Student: How does a small helical binder cover a greasy patch ringed by polar and charged side chains? That is the problem posed by this DUF721 domain-containing protein from Weeksellaceae.

The target sequence is: MRKKKREFVASELVKTFAQNHQFEDKLFAFEIKDFLQSLPRSGLQGEIERISIREGSLLLKLRSPLLRHELRMRKSQYLGILQEKYGKEKIAELLIF

The starting 84-residue minibinder is: SNEEKVESLVDAAASALPYLSKKTRKKVNKVVEKAEADVEAAGPGALGLIPTILADSREALKGLPRKGKLIMNVLRSEAEDILQ

Folding the sequences together gives this model.
Amino acid sequence: MRKKKREFVASELVKTFAQNHQFEDKLFAFEIKDFLQSLPRSGLQGEIERISIREGSLLLKLRSPLLRHELRMRKSQYLGILQEKYGKEKIAELLIF
Amino acid sequence: SNEEKVESLVDAAASALPYLSKKTRKKVNKVVEKAEADVEAAGPGALGLIPTILADSREALKGLPRKGKLIMNVLRSEAEDILQ
């Protein structure tokens, strides 16, 4: 009965709002992962270990140290591609780990 | 607690509802309702429900191949965080 029912007080509304934004960010991160892995000759297929969004920054954890170094060398190019597709306000920075 | 951890996975599935077609939303809502009842019934054993919740969610999302894939990626990530 009550466990399926949502009771909204001011603090619960703020919590629900924050949870929805977290889910949106996670969903967006996986969309970006699919896009990056679809780019021809990117070498990213199967190489993205973790992807997340934090305060407008896209965080990429890569499996290969060589690819990590190569992507950092081309960071501006990849950030530009992402910003052209999604907008600077959605992705302000690219961080590679 | 184990119940709270698994409830966070169920909450993630529920958070997907606004992104779904009417038909798929109905199916996923049934998964969420069953999962909530199962977690309550399982109590401390709730972690054992994670594979079932993921399988039920995947089946319900089959009608939305691309969006369902993205949502399942989120749910699996949540499950991994729960299980470490």

Tutor: It needs to shield the patch from water without stranding the surrounding charges. The target displays Phe23, Leu27 and Phe30 on a helical surface beside Lys26 and Glu31, and the binder meets them with its first and fourth helices. All structures and binding effects here are computed predictions, not experimental measurements. Each trial mutates the binder and is compared with the baseline, the best design so far.

Student: Do glutamate 36 to tryptophan and asparagine 73 to valine together favour or disfavour binding?

Tutor: They strongly disfavour predicted binding. Binder Asn73 rests against target Phe30, while Glu36, in the binder's second helix, has no steady partner. The variant cannot be placed reliably on the target, and neither mutation can be blamed alone.

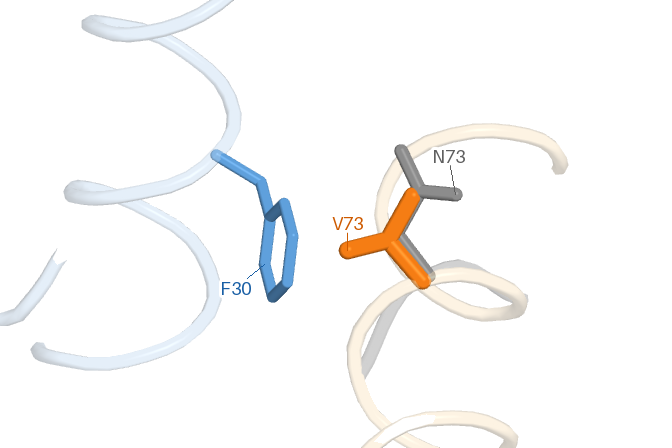
Asparagine 73 to valine, overlaid on the baseline pose, with the old side chain gray, the new one orange and target Phe30 blue. These views use one predicted model apiece and draw its polar contacts as dashes; some don't hold up in repeat predictions, and the text doesn't count them.

Student: Does glutamate 33 to glutamine, with valine 74 to tryptophan, damage the interface?

Tutor: Yes, binding is expected to suffer. Val74, in the binder's fourth helix, nestles among target Phe23, Lys26, Leu27 and Phe30; binder Glu33 makes no lasting contact. No dependable complex emerges. An indole may be too bulky there, though this pair cannot establish that.

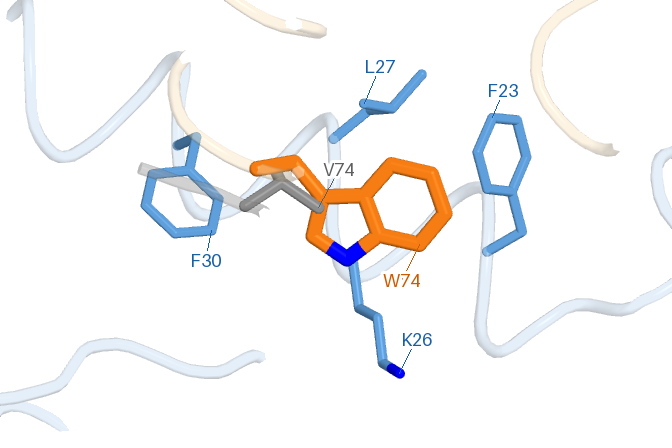
Valine 74 to tryptophan among target Phe23, Lys26, Leu27 and Phe30.

Student: Is alanine 37 to phenylalanine, with valine 74 to aspartate, favourable or unfavourable?

Tutor: Very unfavourable for predicted binding, with no trustworthy placement. Binder Ala37 lies outside the interface, so I suspect the aspartate, which would have to shed water from its charge to occupy valine's greasy seat.

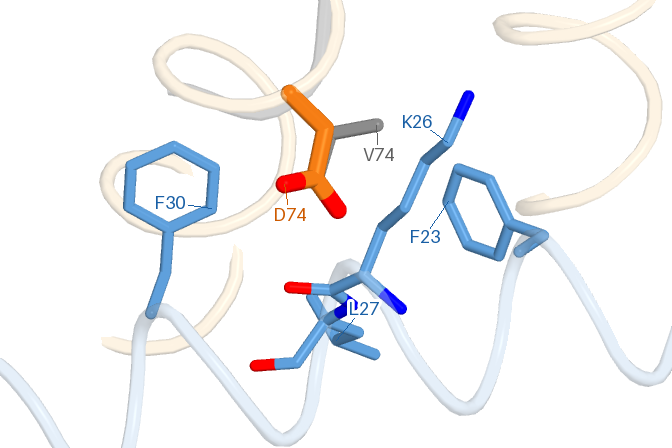
Valine 74 to aspartate, overlaid on the baseline pose, with target Phe23, Lys26, Leu27 and Phe30.

Student: What does leucine 70 to isoleucine do to affinity?

Tutor: It sharply lowers predicted affinity. Binder Leu70 lies against target Phe30 and Glu31, and the variant's docking is uncertain. Isoleucine is equally large but branches closer to the backbone, which suggests that shape matters as well as greasiness.

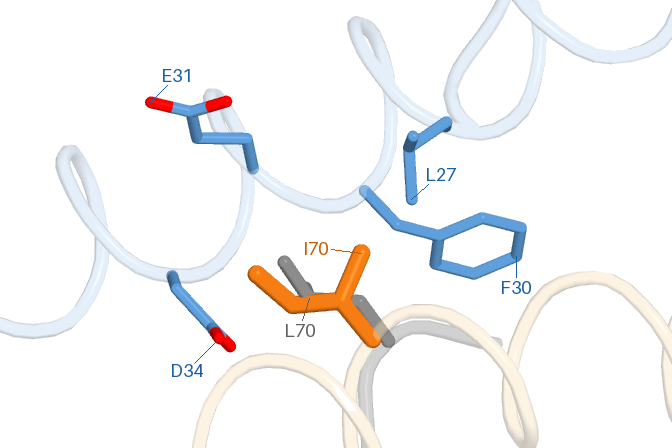
Leucine 70 to isoleucine near target Leu27, Phe30, Glu31 and Asp34.

Student: Does valine 74 to serine favour or disfavour binding?

Tutor: It heavily disfavours modelled binding, leaving no convincing complex. This trial isolates the position. Small, polar serine probably cannot replace the hydrocarbon that valine presents to target Phe23, Leu27, Phe30 and the stem of Lys26.

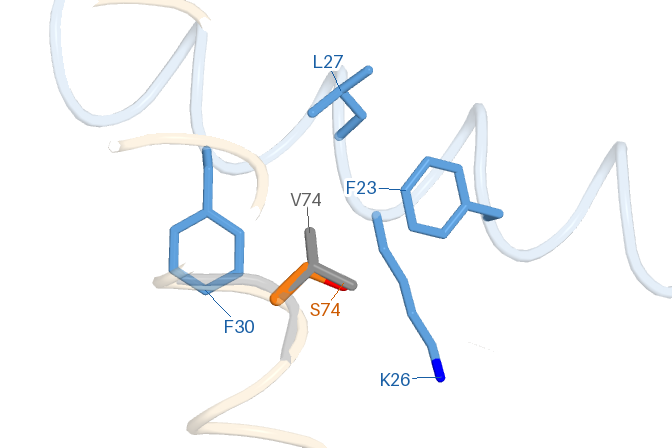
Valine 74 to serine, overlaid on the baseline pose, with target Phe23, Lys26, Leu27 and Phe30.

Student: Can you tell me whether serine 15 to threonine damages the interface?

Tutor: Yes, predicted binding suffers badly. Ser15, in the binder's first helix, sits against target Phe23. Threonine's added methyl may fit awkwardly or strain the helix, but the variant's placement is too doubtful to tell.

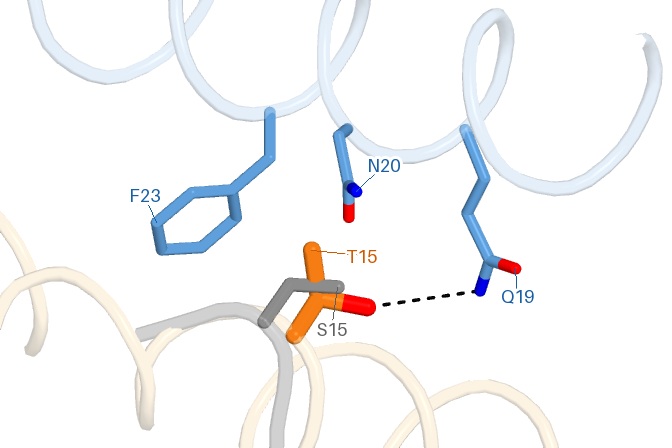
Serine 15 to threonine near target Gln19, Asn20 and Phe23.

Student: Is alanine 16 to phenylalanine favourable or unfavourable?

Tutor: Strongly unfavourable in the prediction, with no reliable arrangement. The methyl of binder Ala16 already meets target Phe23, so a whole ring plausibly holds the helices apart.

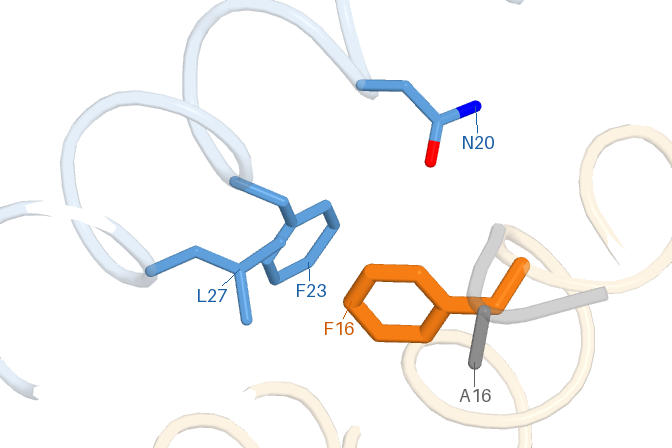
Alanine 16 to phenylalanine beside target Asn20, Phe23 and Leu27.

Student: What does aspartate 11 to glycine do to affinity?

Tutor: It raises predicted affinity, and this variant becomes the baseline. Asp11, in the binder's first helix, has no steady contact, while glycine just grazes target Gln19. Removing a charged side chain might ease the approach, although so faint a contact explains little.

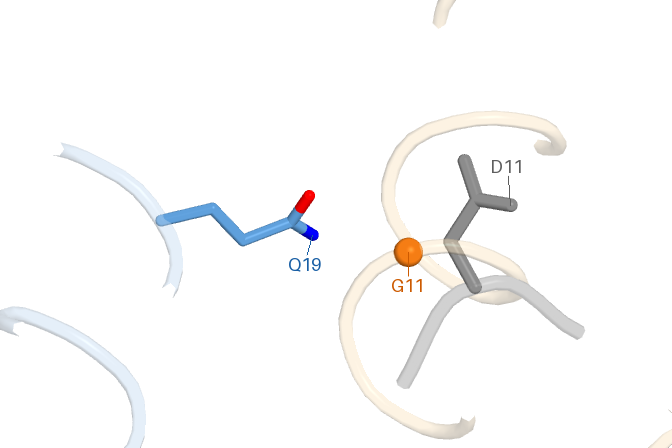
Aspartate 11 to glycine near target Gln19.

Student: Do arginine 25 to glutamine and glutamate 78 to threonine favour or disfavour binding?

Tutor: They favour computed binding, and both join the baseline. Binder position 25 stays out of contact. Binder Glu78 gives up a salt bridge to target Lys26, which threonine only brushes, while binder Ser77 gains a hydrogen bond to that lysine. The new pairing may compensate, but the credit belongs to both mutations together.

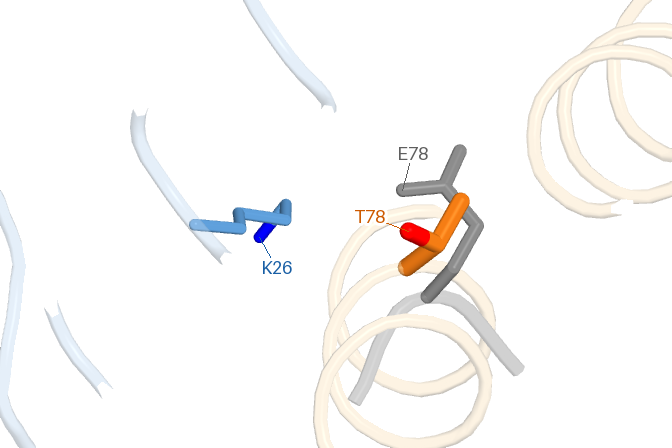
Glutamate 78 to threonine beside target Lys26.

Student: Does alanine 16 to aspartate damage the interface?

Tutor: Yes, binding is expected to suffer greatly, and no credible complex appears. A carboxylate is a poor substitute for a methyl against target Phe23. Together with the phenylalanine result, this suggests the position needs something both small and nonpolar.

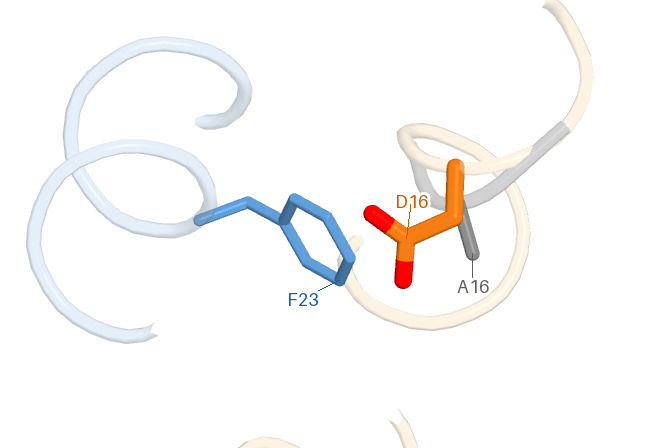
Alanine 16 to aspartate, overlaid on the baseline pose, with target Phe23.

Student: On this baseline, is serine 15 to threonine favourable or unfavourable?

Tutor: Unfavourable for predicted binding. Binder Ser15 now hydrogen bonds to target Asn20 as well as touching Phe23. Threonine keeps both interactions and adds packing against Asn20, so no lost contact explains the result. Its branching may suit this helical position less well.

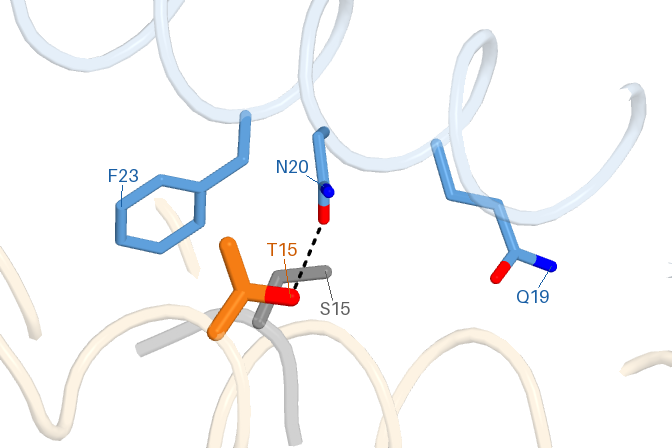
Serine 15 to threonine with target Gln19, Asn20 and Phe23.

Student: What do tyrosine 19 to phenylalanine and isoleucine 71 to leucine do to affinity?

Tutor: They lower modelled affinity. The binder's ring at 19 still covers target Phe23 and Leu27, and leucine still meets Phe23 as isoleucine does. The missing hydroxyl or shifted branch could matter, but the contacts cannot say which.

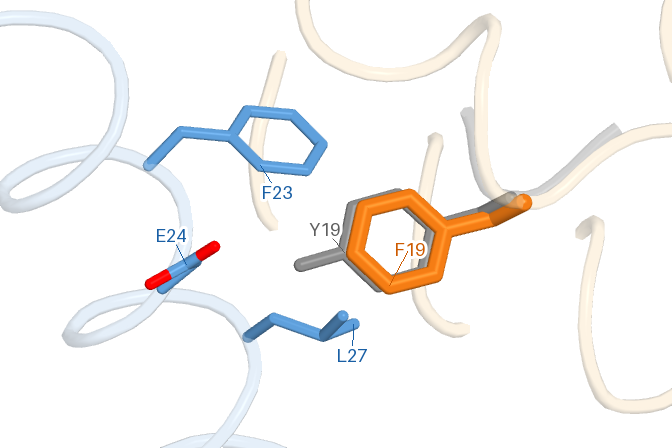
Tyrosine 19 to phenylalanine near target Phe23, Glu24 and Leu27.

Student: Does glutamate 7 to glutamine favour or disfavour binding?

Tutor: It does neither in the prediction, so the baseline stays. Glu7, in the binder's first helix, only skims target Gln19, and glutamine has no steady partner. That marginal contact appears dispensable.

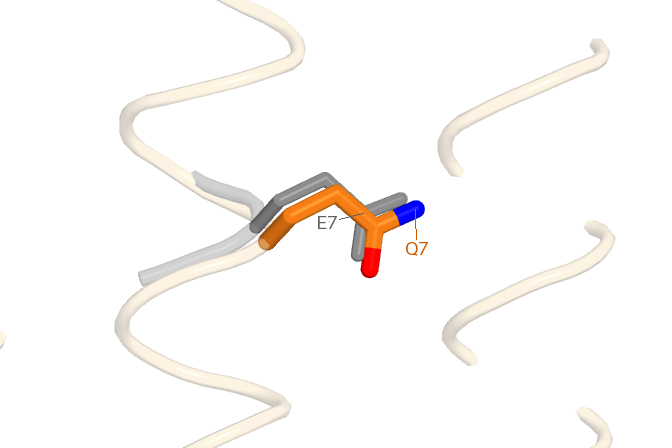
Glutamate 7 to glutamine, with no target residue close enough to be drawn.

Student: Can you tell me whether glutamate 36 to lysine damages the interface?

Tutor: No, it is predicted to benefit binding, and it enters the baseline. Neither side chain makes a steady target contact from the binder's second helix, so contacts leave the gain unexplained. The charge reversal might act within the binder or at longer range.

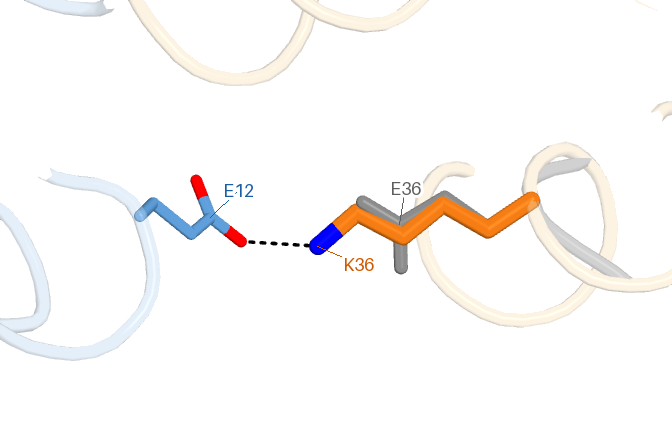
Glutamate 36 to lysine, with the old binder overlaid on the new pose and target Glu12 shown.

Student: Is alanine 12 to threonine favourable or unfavourable?

Tutor: Neither; it looks neutral for computed binding and is not kept. Ala12, in the binder's first helix, scarcely reaches target Phe23, whereas threonine sits against it. The added contact brings no evident reward.

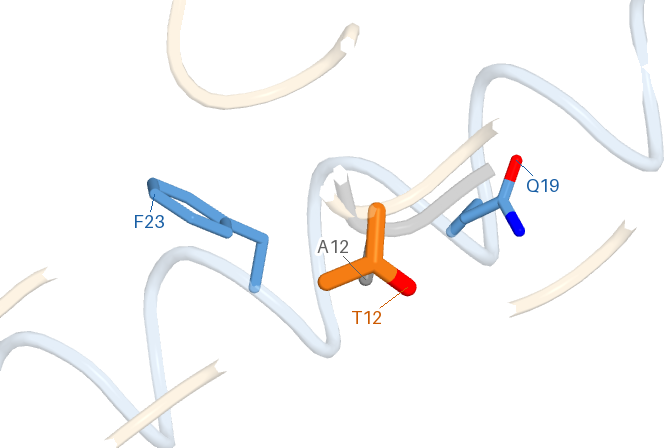
Alanine 12 to threonine near target Gln19 and Phe23.

Student: What do leucine 20 to tyrosine and leucine 70 to asparagine do to affinity?

Tutor: They lower predicted affinity. Binder position 20, in a loop, has no steady contact either way. At 70, asparagine still meets target Phe30 but trades packing against Glu31 for a hydrogen bond to Asp34. That bond may not repay the lost hydrocarbon, though the loop mutation could also contribute.

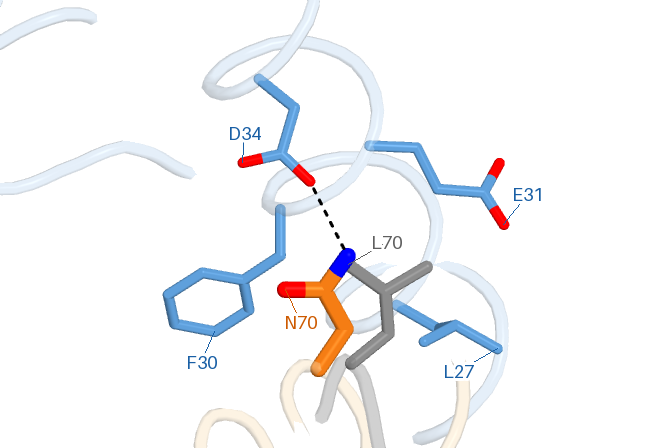
Leucine 70 to asparagine near target Leu27, Phe30, Glu31 and Asp34.

Student: Does alanine 12 to methionine favour or disfavour binding?

Tutor: Neither, as modelled, and the baseline stands. Where alanine only grazes target Phe23, methionine lies along Gln22, Phe23 and Lys26, but binder Val74 loses touch with target Phe30. Gain and loss may cancel, or this position may simply be tolerant, as threonine suggests.

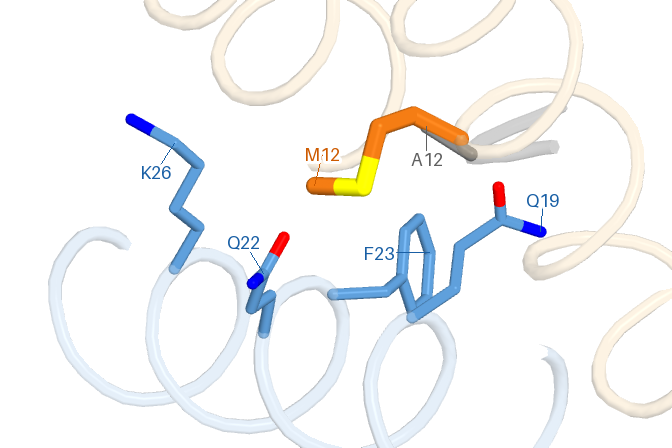
Alanine 12 to methionine with target Gln19, Gln22, Phe23 and Lys26.

Student: Does valine 74 to tryptophan, on its own, damage the interface?

Tutor: Yes, predicted binding suffers severely, and the binder has no secure placement. Since serine also fares badly, the space between target Phe23, Lys26, Leu27 and Phe30 seems to need a nonpolar side chain of about valine's size.

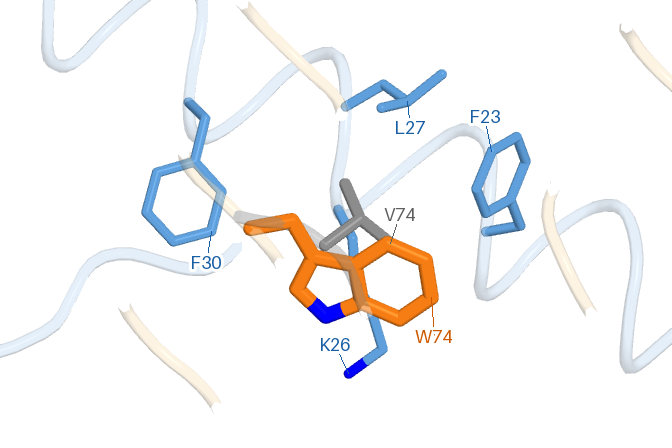
Valine 74 to tryptophan beside target Phe23, Lys26, Leu27 and Phe30.

Student: Is isoleucine 71 to valine, with serine 77 to tyrosine, favourable or unfavourable?

Tutor: Very unfavourable for modelled binding. The shorter valine loses target Phe23. Tyrosine keeps target Phe30, leans on Arg50, and hydrogen bonds to Arg50 and the Ile51 backbone. However, target Lys26 loses its contacts with binder Ser77 and its salt bridge to binder Asp81. The losses probably outweigh the new bonds, though the mutations cannot be separated.

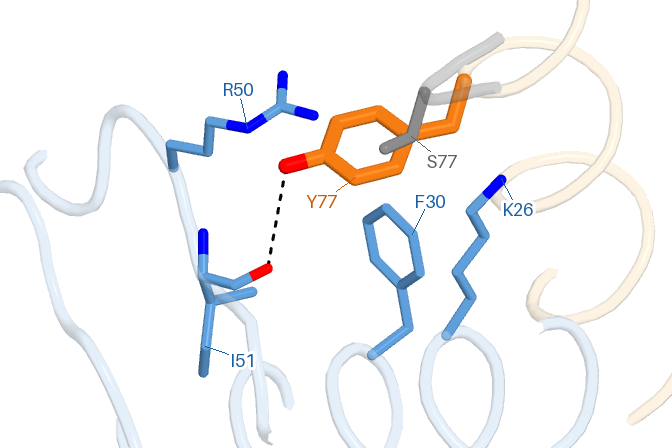
Serine 77 to tyrosine with target Lys26, Phe30, Arg50 and Ile51.

Student: Which design ranks best overall?

Tutor: The one combining aspartate 11 to glycine, arginine 25 to glutamine, glutamate 36 to lysine and glutamate 78 to threonine. Its predicted binding is far better than the start's, and its interface is modelled with confidence.

Its sequence is: SNEEKVESLVGAAASALPYLSKKTQKKVNKVVEKAKADVEAAGPGALGLIPTILADSREALKGLPRKGKLIMNVLRSTAEDILQ

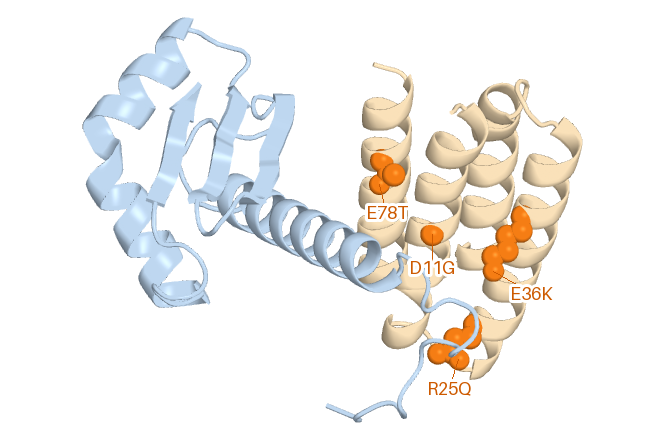
The whole final complex, with the target pale blue, the binder pale orange and side chains that differ from the start as orange spheres.

Student: So what does this target want from a binder?

Tutor: The predictions favour a close-fitting cover for target Phe23, Leu27 and Phe30. On the binder's first helix, that means small Ser15 and Ala16 against Phe23, with Tyr19 spanning Phe23 and Leu27. On its fourth helix, compact Val74 takes the centre, Ile71 meets Phe23, and Leu70 and Asn73 meet Phe30.

Around the rim, they favour polar partners: binder Ser15 for target Asn20, binder Ser77 and Asp81 for target Lys26, and binder Lys69 for target Asp34. Binder positions 7 and 12 tolerate the changes tried, and positions with little or no contact, such as 11 and 36, can still matter.

They disfavour bulk or charge at binder position 16, a large or polar residue at 74, and branching next to the backbone at 15 or 70. They also give no reward for extra hydrogen bonds that come with the loss of existing packing or of the partners of target Lys26.